Side-chain changes in a nanobody against Migration and invasion enhancer 1

The target is Migration and invasion enhancer 1, from Chironomidae: MESKLNEKHKVNVDIEYCGVCDFKRQCNELKTFLENSSSDADVSCTVGRRGAFEVKINNVLVHSKLQTIAFPDHQDIADNVKLCKEGKEMKSVKQQTITDCCIS

The starting binder is a nanobody: QVQLVESGGGLVQAGGSLRLSCAASGSISDFQNVGWYRQAPGKQREVVATSNIYGTPYYADSVKGRFTISRDNDKNTVDLQMNNLKPEDTADYYCRAVRLDSSGTYRTYWGQGTQVTVSS

The predicted pose of the binder on its target:
């Protein structure tokens, strides 16, 4: 029981991104942010569906650009990685401000 | 709170089939993730198959092409059709659901498990 808490709290962050949309840059930016914030997460960037930027943490989809049209808040992703490493429940992820079609 | 009850486990010969069912005490239509995990004696619990809120399935490599997950939002059930079973599939199988609650917290619910034994 106790041994699962020490070394079994491995965190996987899986990101599906749109290759033709040039979202590899956004995936690399999030990956770098997570590496600077958390050293234990395994972050994977994989080419996928057109328009995608879909973030799963331990198989739970926590952000969908296909649904929200926005990129995810990086700090919220990092906070969820920390929560997962501590065996705690994750929190919802805020969206970055959408600036590509709106004046703010 | 959500209660999950698994059924359909049992003893089956290699090459056979079983269908596991997970009945939820409430609506599953807004669950971020529902699925099946398994744990063999002495091993870590591992993901078998999941379905996200948009209906997109995920399968572990060891079960692709043999297992099929289905979600029925009208019956509030999550089923796992297991075909061409192998002795390596022997494990306790657990239903798992993840829901985003009104406070913005992802809540995880587990069933009690159902035993699957595949004899060679």
């Amino acid at each position: 029981m106790e041994s699962k808490l020490n070394e079994k709290h491995k965190v996987n962050v899986d990101i599906e991104y749109c290759g033709v949309c040039d979202f590899k840059r956004q995936c690399n930016e999030l990956k770098t942010f997570l590496e600077n914030s958390s050293s234990d997460a395994d972050v994977s960037c994989t080419v996928g569906r057109r328009g995608a930027f879909e973030v799963k943490i331990n198989n739970v989809l926590v952000h969908s650009k296909l649904q929200t049209i926005a990129f995810p808040d990086h700090q919220d992703i990092a906070d969820n990685v920390k929560l997962c490493k501590e065996g705690k429940e994750m929190k919802s992820v805020k969206q970055q401000t959408i600036t590509d079609c709106c004046i703010s | 709170q959500v209660q999950l009850v698994e059924s359909g486990g049992g003893l089956v010969q290699a090459g056979g089939s079983l269908r596991l069912s997970c009945a939820a005490s409430g609506s599953i239509s807004d669950f971020q993730n529902v699925g099946w995990y398994r744990q063999a004696p002495g091993k870590q619990r591992e993901v078998v198959a999941t379905s996200n809120i948009y209906g997109t399935p995920y399968y572990a490599d060891s079960v692709k092409g043999r297992f099929t997950i289905s979600r029925d939002n009208d019956k509030n059930t999550v089923d796992l059709q297991m075909n061409n079973l192998k002795p390596e599939d022997t494990a306790d199988y657990y239903c798992r659901a993840v829901r985003l609650d009104s406070s913005g917290t992802y809540r995880t619910y587990w069933g009690q498990g159902t035993q699957v034994t595949v004899s060679s």

The site spans a target strand carrying Val60, Leu61 and Val62, the adjoining Asn59, helical Gln67 and a loop from Glu89 to Ser92. The nanobody's binding loops CDR1 and CDR2 lie around target Asn59, Leu61 and Gln67, while CDR3 reaches both strand and loop. Numbering is sequential along each chain and follows no antibody scheme.

All structures and binding outcomes here are computed predictions, not measurements. Each candidate changes the working design, meaning the best nanobody so far.

What consequence does changing Gln32 to Glu have for binding?

Result: Predicted binding becomes much weaker. Gln32, in CDR1, only grazes target Leu61, yet the candidate has no reliable pose. A negative charge may be poorly tolerated beside that nonpolar side chain.

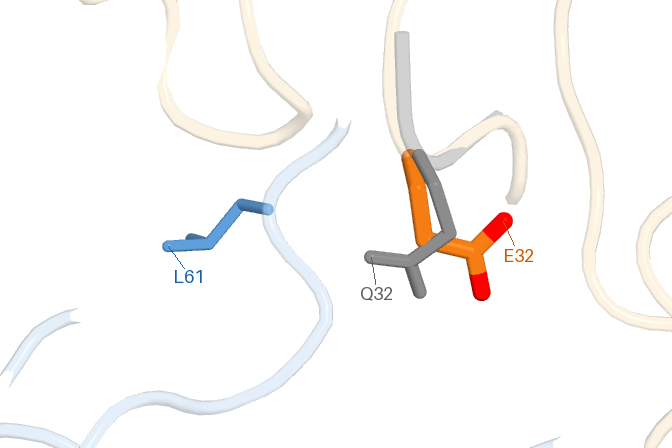
Gln32 to Glu is overlaid on the earlier pose near target Leu61, with the old side chain gray, the new one orange and the target blue. Each close-up shows one of several predicted models, with close polar atoms joined by dashes; only those that persist from model to model count as bonds in the text.

Is Tyr54 to Leu likely to hurt the interaction?

Result: Yes, it is predicted to hurt. Tyr54, in CDR2, rests against target Leu61 and Gln67. With leucine, the nanobody's placement is uncertain, perhaps because this wholly nonpolar side chain fits the partly polar patch less well.

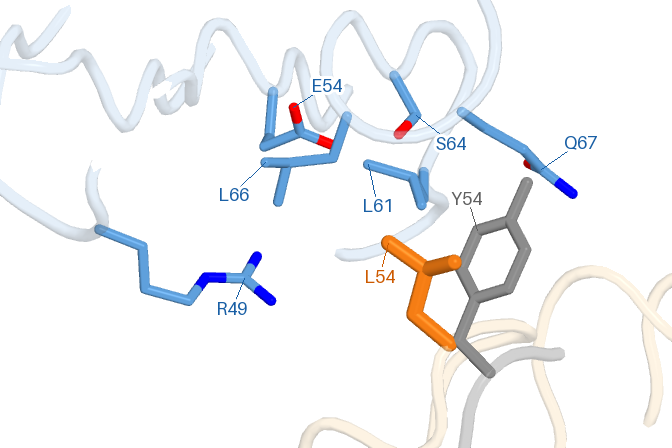
Tyr54 to Leu is shown with target Leu61, Ser64 and Gln67.

Do Gln32 to Asn and Tyr54 to Leu together reduce binding?

Result: Yes, modelled binding falls sharply. Both original residues touch target Leu61, Gln32 only lightly, and no dependable pose remains. The loss exceeds that from Leu54 alone, suggesting that shortening residue 32 adds a cost.

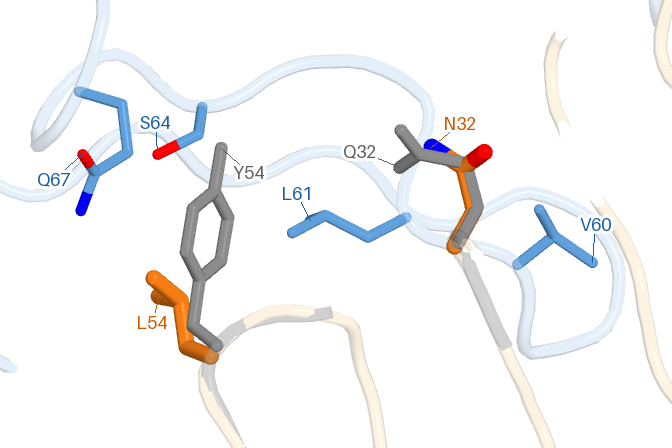
Gln32 to Asn and Tyr54 to Leu are overlaid on the earlier pose near target Leu61 and Gln67.

Does Tyr54 to Leu with Ser102 to Asp disrupt association?

Result: Yes, severe disruption is predicted. This pair also fares worse than Leu54 alone and cannot be placed reliably. Ser102, in CDR3, has no consistent target partner, so contacts do not explain the extra loss.

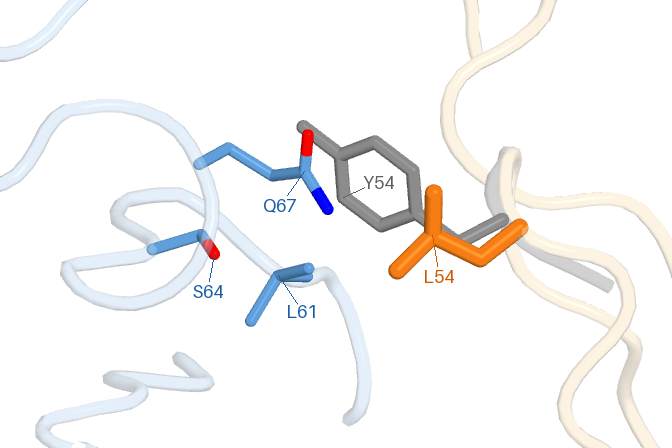
Tyr54 to Leu is overlaid on the earlier pose beside target Leu61, Ser64 and Gln67.

What does Val98 to Ile do to binding?

Result: Predicted binding weakens. Val98, in CDR3, makes a hydrophobic contact with target Val60. Isoleucine is just one carbon larger but leaves the pose uncertain, so the extra bulk may not fit this version of the interface.

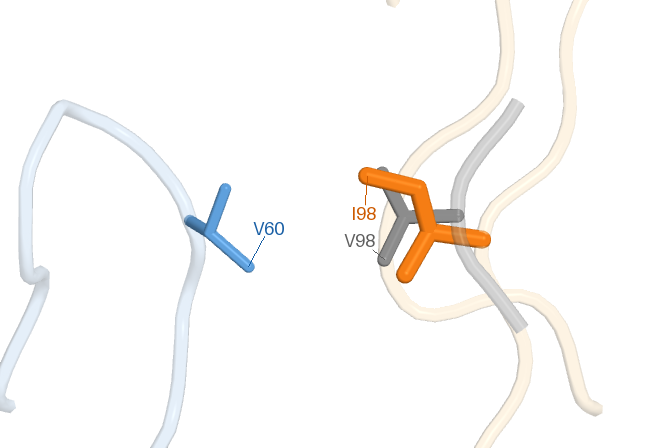
Val98 to Ile is shown with target Val60.

Are Leu100 to Phe and Thr105 to Phe likely to hurt the interaction?

Result: Yes, the expected harm is large. In CDR3, Leu100 lies against target Ser92, while Thr105 touches target Glu89 and hydrogen-bonds to Lys91. No trustworthy pose emerges. The rings may crowd this polar loop, and phenylalanine lacks threonine's hydroxyl.

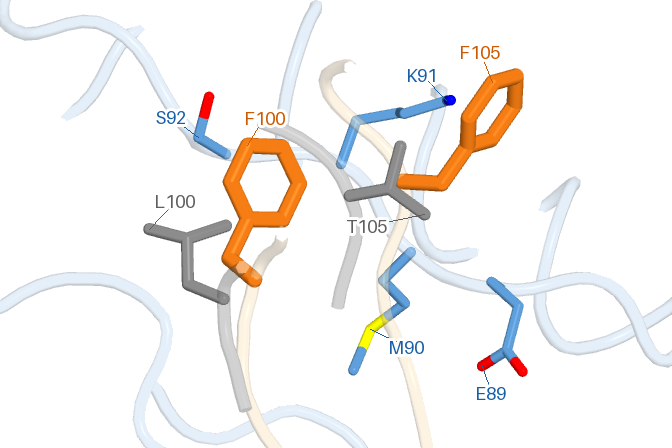
Leu100 to Phe and Thr105 to Phe are overlaid on the earlier pose along target Glu89 through Ser92.

Does Tyr54 to Phe with Thr108 to Ser reduce binding?

Result: Yes, computed binding drops. Residue 54 loses its hydroxyl beside target Leu61 and Gln67, and CDR3 residue 108, which brushes target Glu89, loses a methyl. The new pose is unresolved, and either change could be responsible.

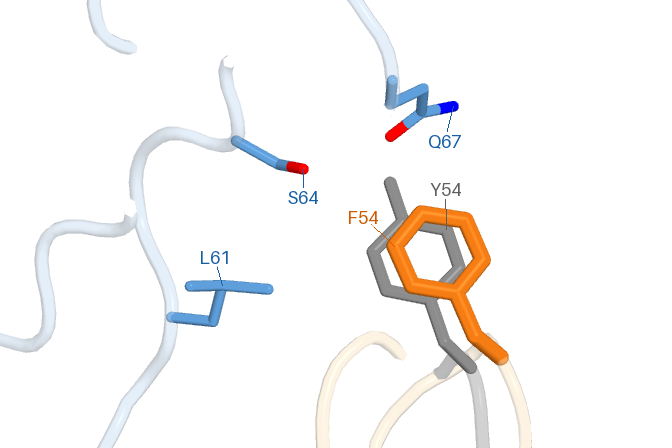
Tyr54 to Phe is shown with target Leu61, Ser64 and Gln67.

Does Tyr106 to Trp disrupt association?

Result: Yes, modelled association is badly disrupted. Tyr106, in CDR3, nestles among target Val60, Val62, Met90 and Lys91, and its backbone hydrogen-bonds to that of Met90. Tryptophan yields no reliable pose, plausibly because its double ring is too large for this space.

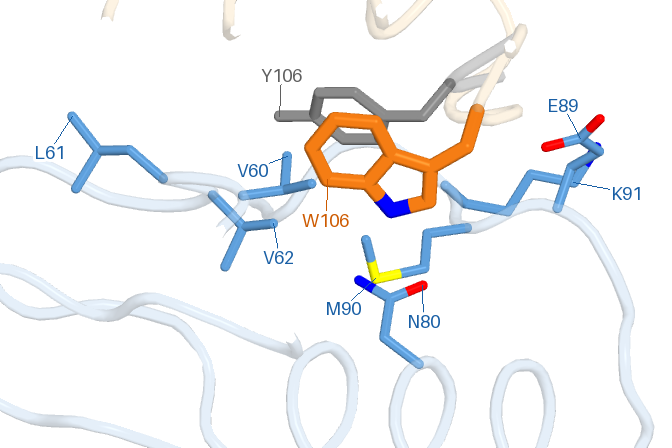
Tyr106 to Trp is overlaid on the earlier pose among target Val60, Val62, Met90 and Lys91.

What consequence does Gly104 to Val have for binding?

Result: Predicted binding becomes far weaker. Gly104, in CDR3, shares a backbone hydrogen bond with target Ser92. With valine the placement is doubtful. Glycine can adopt backbone angles that branched residues resist, which this pairing may require.

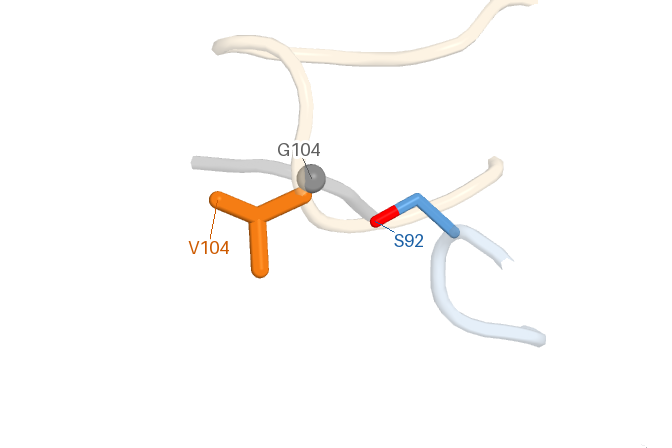
Gly104 to Val is shown with target Ser92.

Would Thr56 to Asp with Tyr106 to Phe hurt the interaction?

Result: No, it is predicted to help, and both changes enter the working design. Thr56, in CDR2, has no regular partner, whereas Asp56 forms a salt bridge with target Arg49. Phe106 keeps the tyrosine's packing and backbone bond, so the hydroxyl appears dispensable. The new charge pair may explain the gain, but neither change is tested alone.

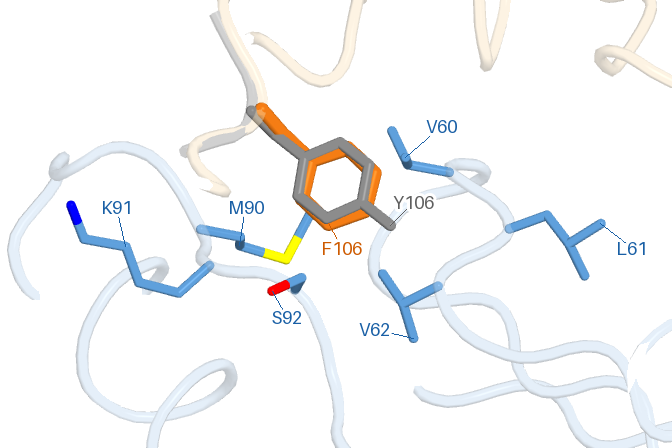
Tyr106 to Phe is shown among target Val60, Val62, Met90 and Lys91.

Do Leu100 to Ser and Phe106 to Lys reduce binding?

Result: Yes, a large reduction is computed. Serine offers less surface to target Ser92, and lysine puts a charge where the ring meets target Val60, Val62 and Met90. Either could explain why no dependable pose appears.

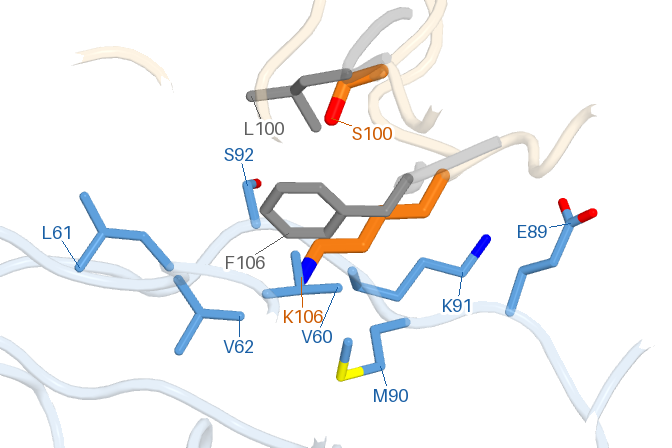
Leu100 to Ser and Phe106 to Lys are overlaid on the earlier pose near target Val60, Val62, Met90 and Ser92.

Does Asp56 to Phe with Tyr58 to Arg disrupt association?

Result: Yes, predicted association suffers greatly. Phenylalanine cannot keep the salt bridge to target Arg49. Tyr58, in CDR2, skims target Lys56 and Asn59, where arginine might be repelled by the lysine. The pose is too uncertain to support either explanation directly.

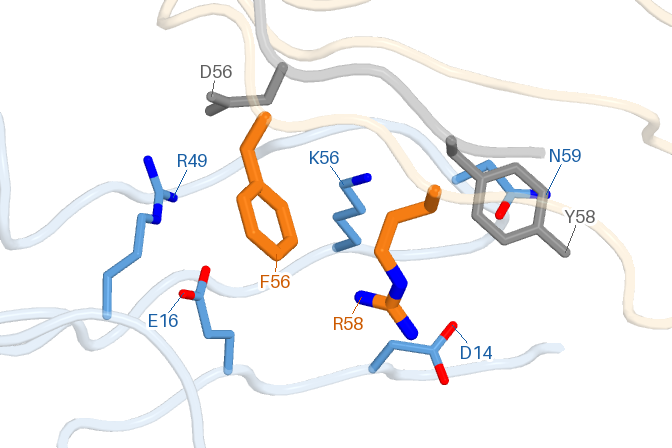
Asp56 to Phe and Tyr58 to Arg are shown with target Arg49, Lys56 and Asn59.

How do Tyr58 to Arg and Val98 to His affect binding?

Result: Modelled binding becomes much weaker. Arginine again replaces a tyrosine near target Lys56, while a polar ring replaces the valine against target Val60. Both are plausible mismatches, and the candidate cannot be placed with confidence.

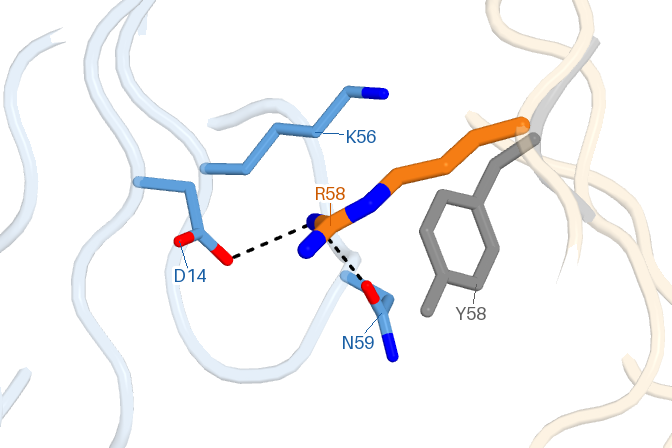
Tyr58 to Arg is shown with target Asp14, Lys56 and Asn59.

Are Asn33 to Trp and Tyr54 to Ser likely to hurt the interaction?

Result: Yes, they are expected to hurt. Asn33, in CDR1, hydrogen-bonds to the backbone of target Asn59. The candidate adopts a different pose, with Trp33 lying against target Glu89 and Met90 and hydrogen-bonding to Glu89. Ser54 leaves target Leu61 and Gln67 and merely grazes Asn59. The new contacts apparently fail to compensate for the old.

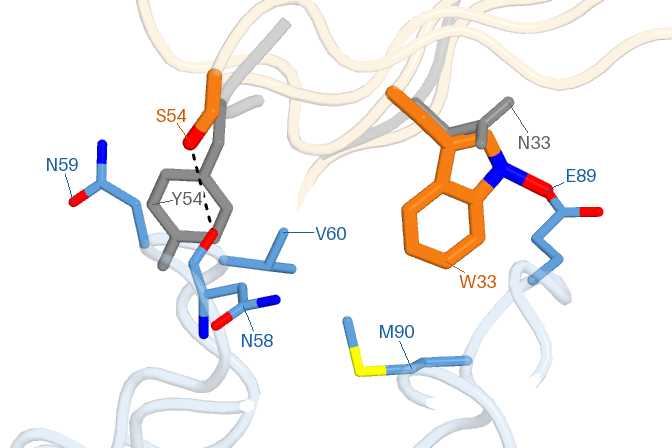
Asn33 to Trp and Tyr54 to Ser are shown near target Asn59, Glu89 and Met90, with the old binder overlaid on the new pose.

Do Phe31 to Leu and Tyr54 to Thr reduce binding?

Result: No, predicted binding increases, and both changes are kept. CDR1 residue 31 has no consistent target contact before or after. Thr54 still meets target Leu61 and Gln67, so a ring is not essential there.

Elsewhere, the nanobody's Gln32 and Asn52 gain hydrogen bonds to the target backbone at Leu61 and Asn59, respectively, and its Asn33 settles against target Val60. Asp56 loses its bridge to target Arg49, and Phe106 loses contact with target Val60. The smaller side chains may let CDR1 and CDR2 approach the strand more closely, though their separate contributions are unknown.

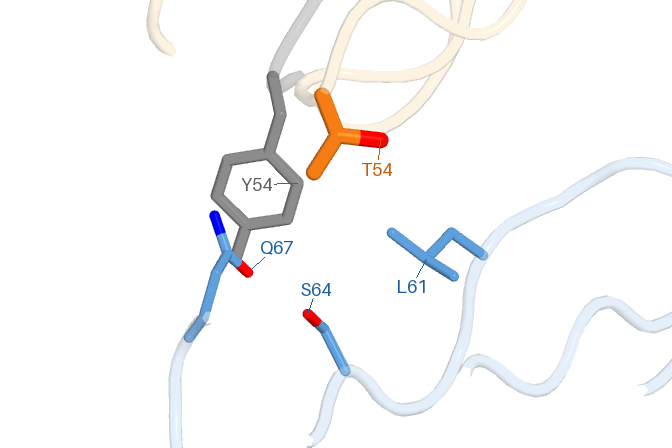
Tyr54 to Thr is shown with target Leu61, Ser64 and Gln67.

Does Val98 to Ile disrupt association in this working design?

Result: No, predicted association improves, and the change is kept. Like valine, Ile98 rests on target Val60. The same change hurts the starting design, so the intervening changes may have created room for its extra carbon.

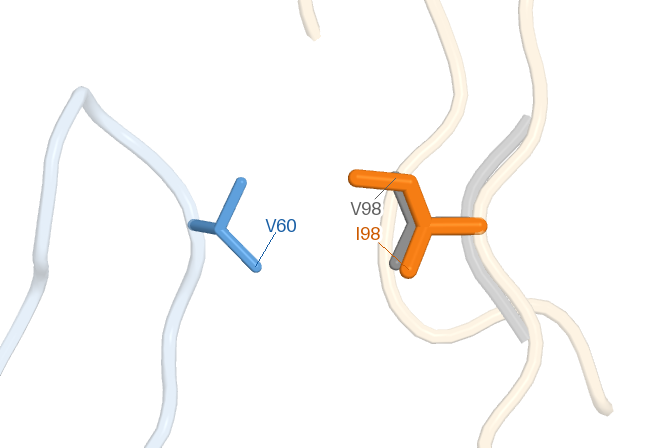
Val98 to Ile is shown beside target Val60.

What consequence does Leu100 to Phe alone have for binding?

Result: Computed binding becomes far weaker. Leucine fits against target Ser92, whereas phenylalanine gives no reliable pose. The rigid ring probably fits poorly here, even with the nanobody's Thr105 intact.

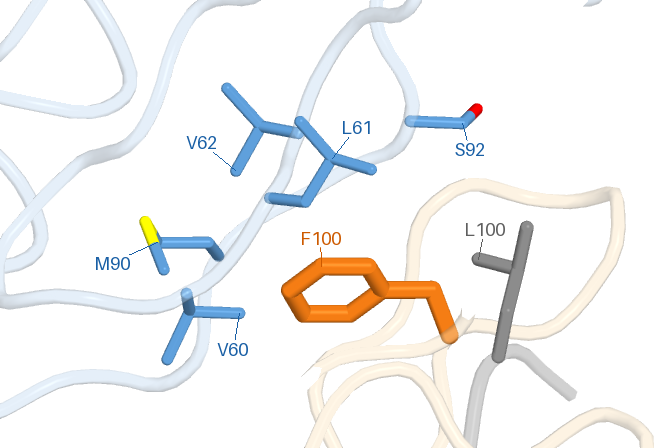
Leu100 to Phe is overlaid on the earlier pose near target Val62, Met90 and Ser92.

The best design carries Phe31 to Leu, Tyr54 to Thr, Thr56 to Asp, Val98 to Ile and Tyr106 to Phe. Its interface is confidently modelled, and its predicted binding is far better than the starting design's.

Its sequence is: QVQLVESGGGLVQAGGSLRLSCAASGSISDLQNVGWYRQAPGKQREVVATSNITGDPYYADSVKGRFTISRDNDKNTVDLQMNNLKPEDTADYYCRAIRLDSSGTFRTYWGQGTQVTVSS

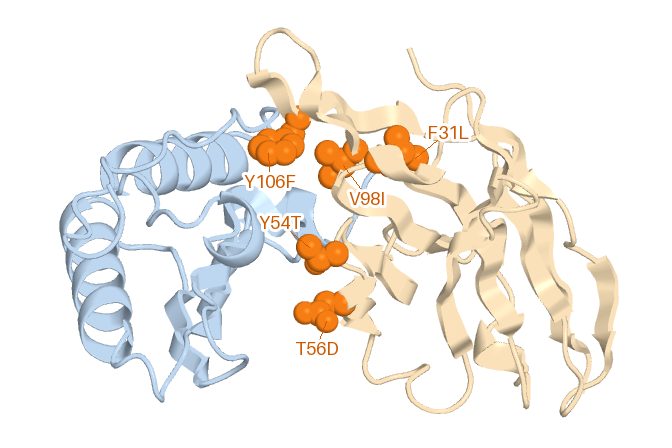
The final complex shows the target in pale blue, the nanobody in pale orange and the changed side chains as orange spheres.

Against this target, the predictions favor closely fitted hydrophobic side chains in CDR3: Phe106 against target Val62 and Met90 through Ser92, Leu100 against target Ser92, and Ile98 against target Val60 once the other changes are present. They also favor keeping the hydrogen bonds from Gly104, Thr105, Phe106 and Thr108 to the target loop, most involving backbone atoms, along with Arg107's salt bridge to target Glu89.

In CDR1 and CDR2, the favored residues are mostly polar. The amides Gln32, Asn33 and Asn52 bond to the target backbone at Asn59 and Leu61, with compact Thr54 nearby and Tyr58 against target Asn59. Acidic Asp56 pairs with a basic target residue, which in the final model is Lys56.

The predictions disfavor Glu at binder position 32, Leu at 54, Phe at 100, Val at 104 and Trp at 106. Positive charges at 58 and 106 also look unfavorable, though they appear only in paired changes. Even a conservative change can depend on its surroundings, so one that fails may be worth retesting after the interface shifts.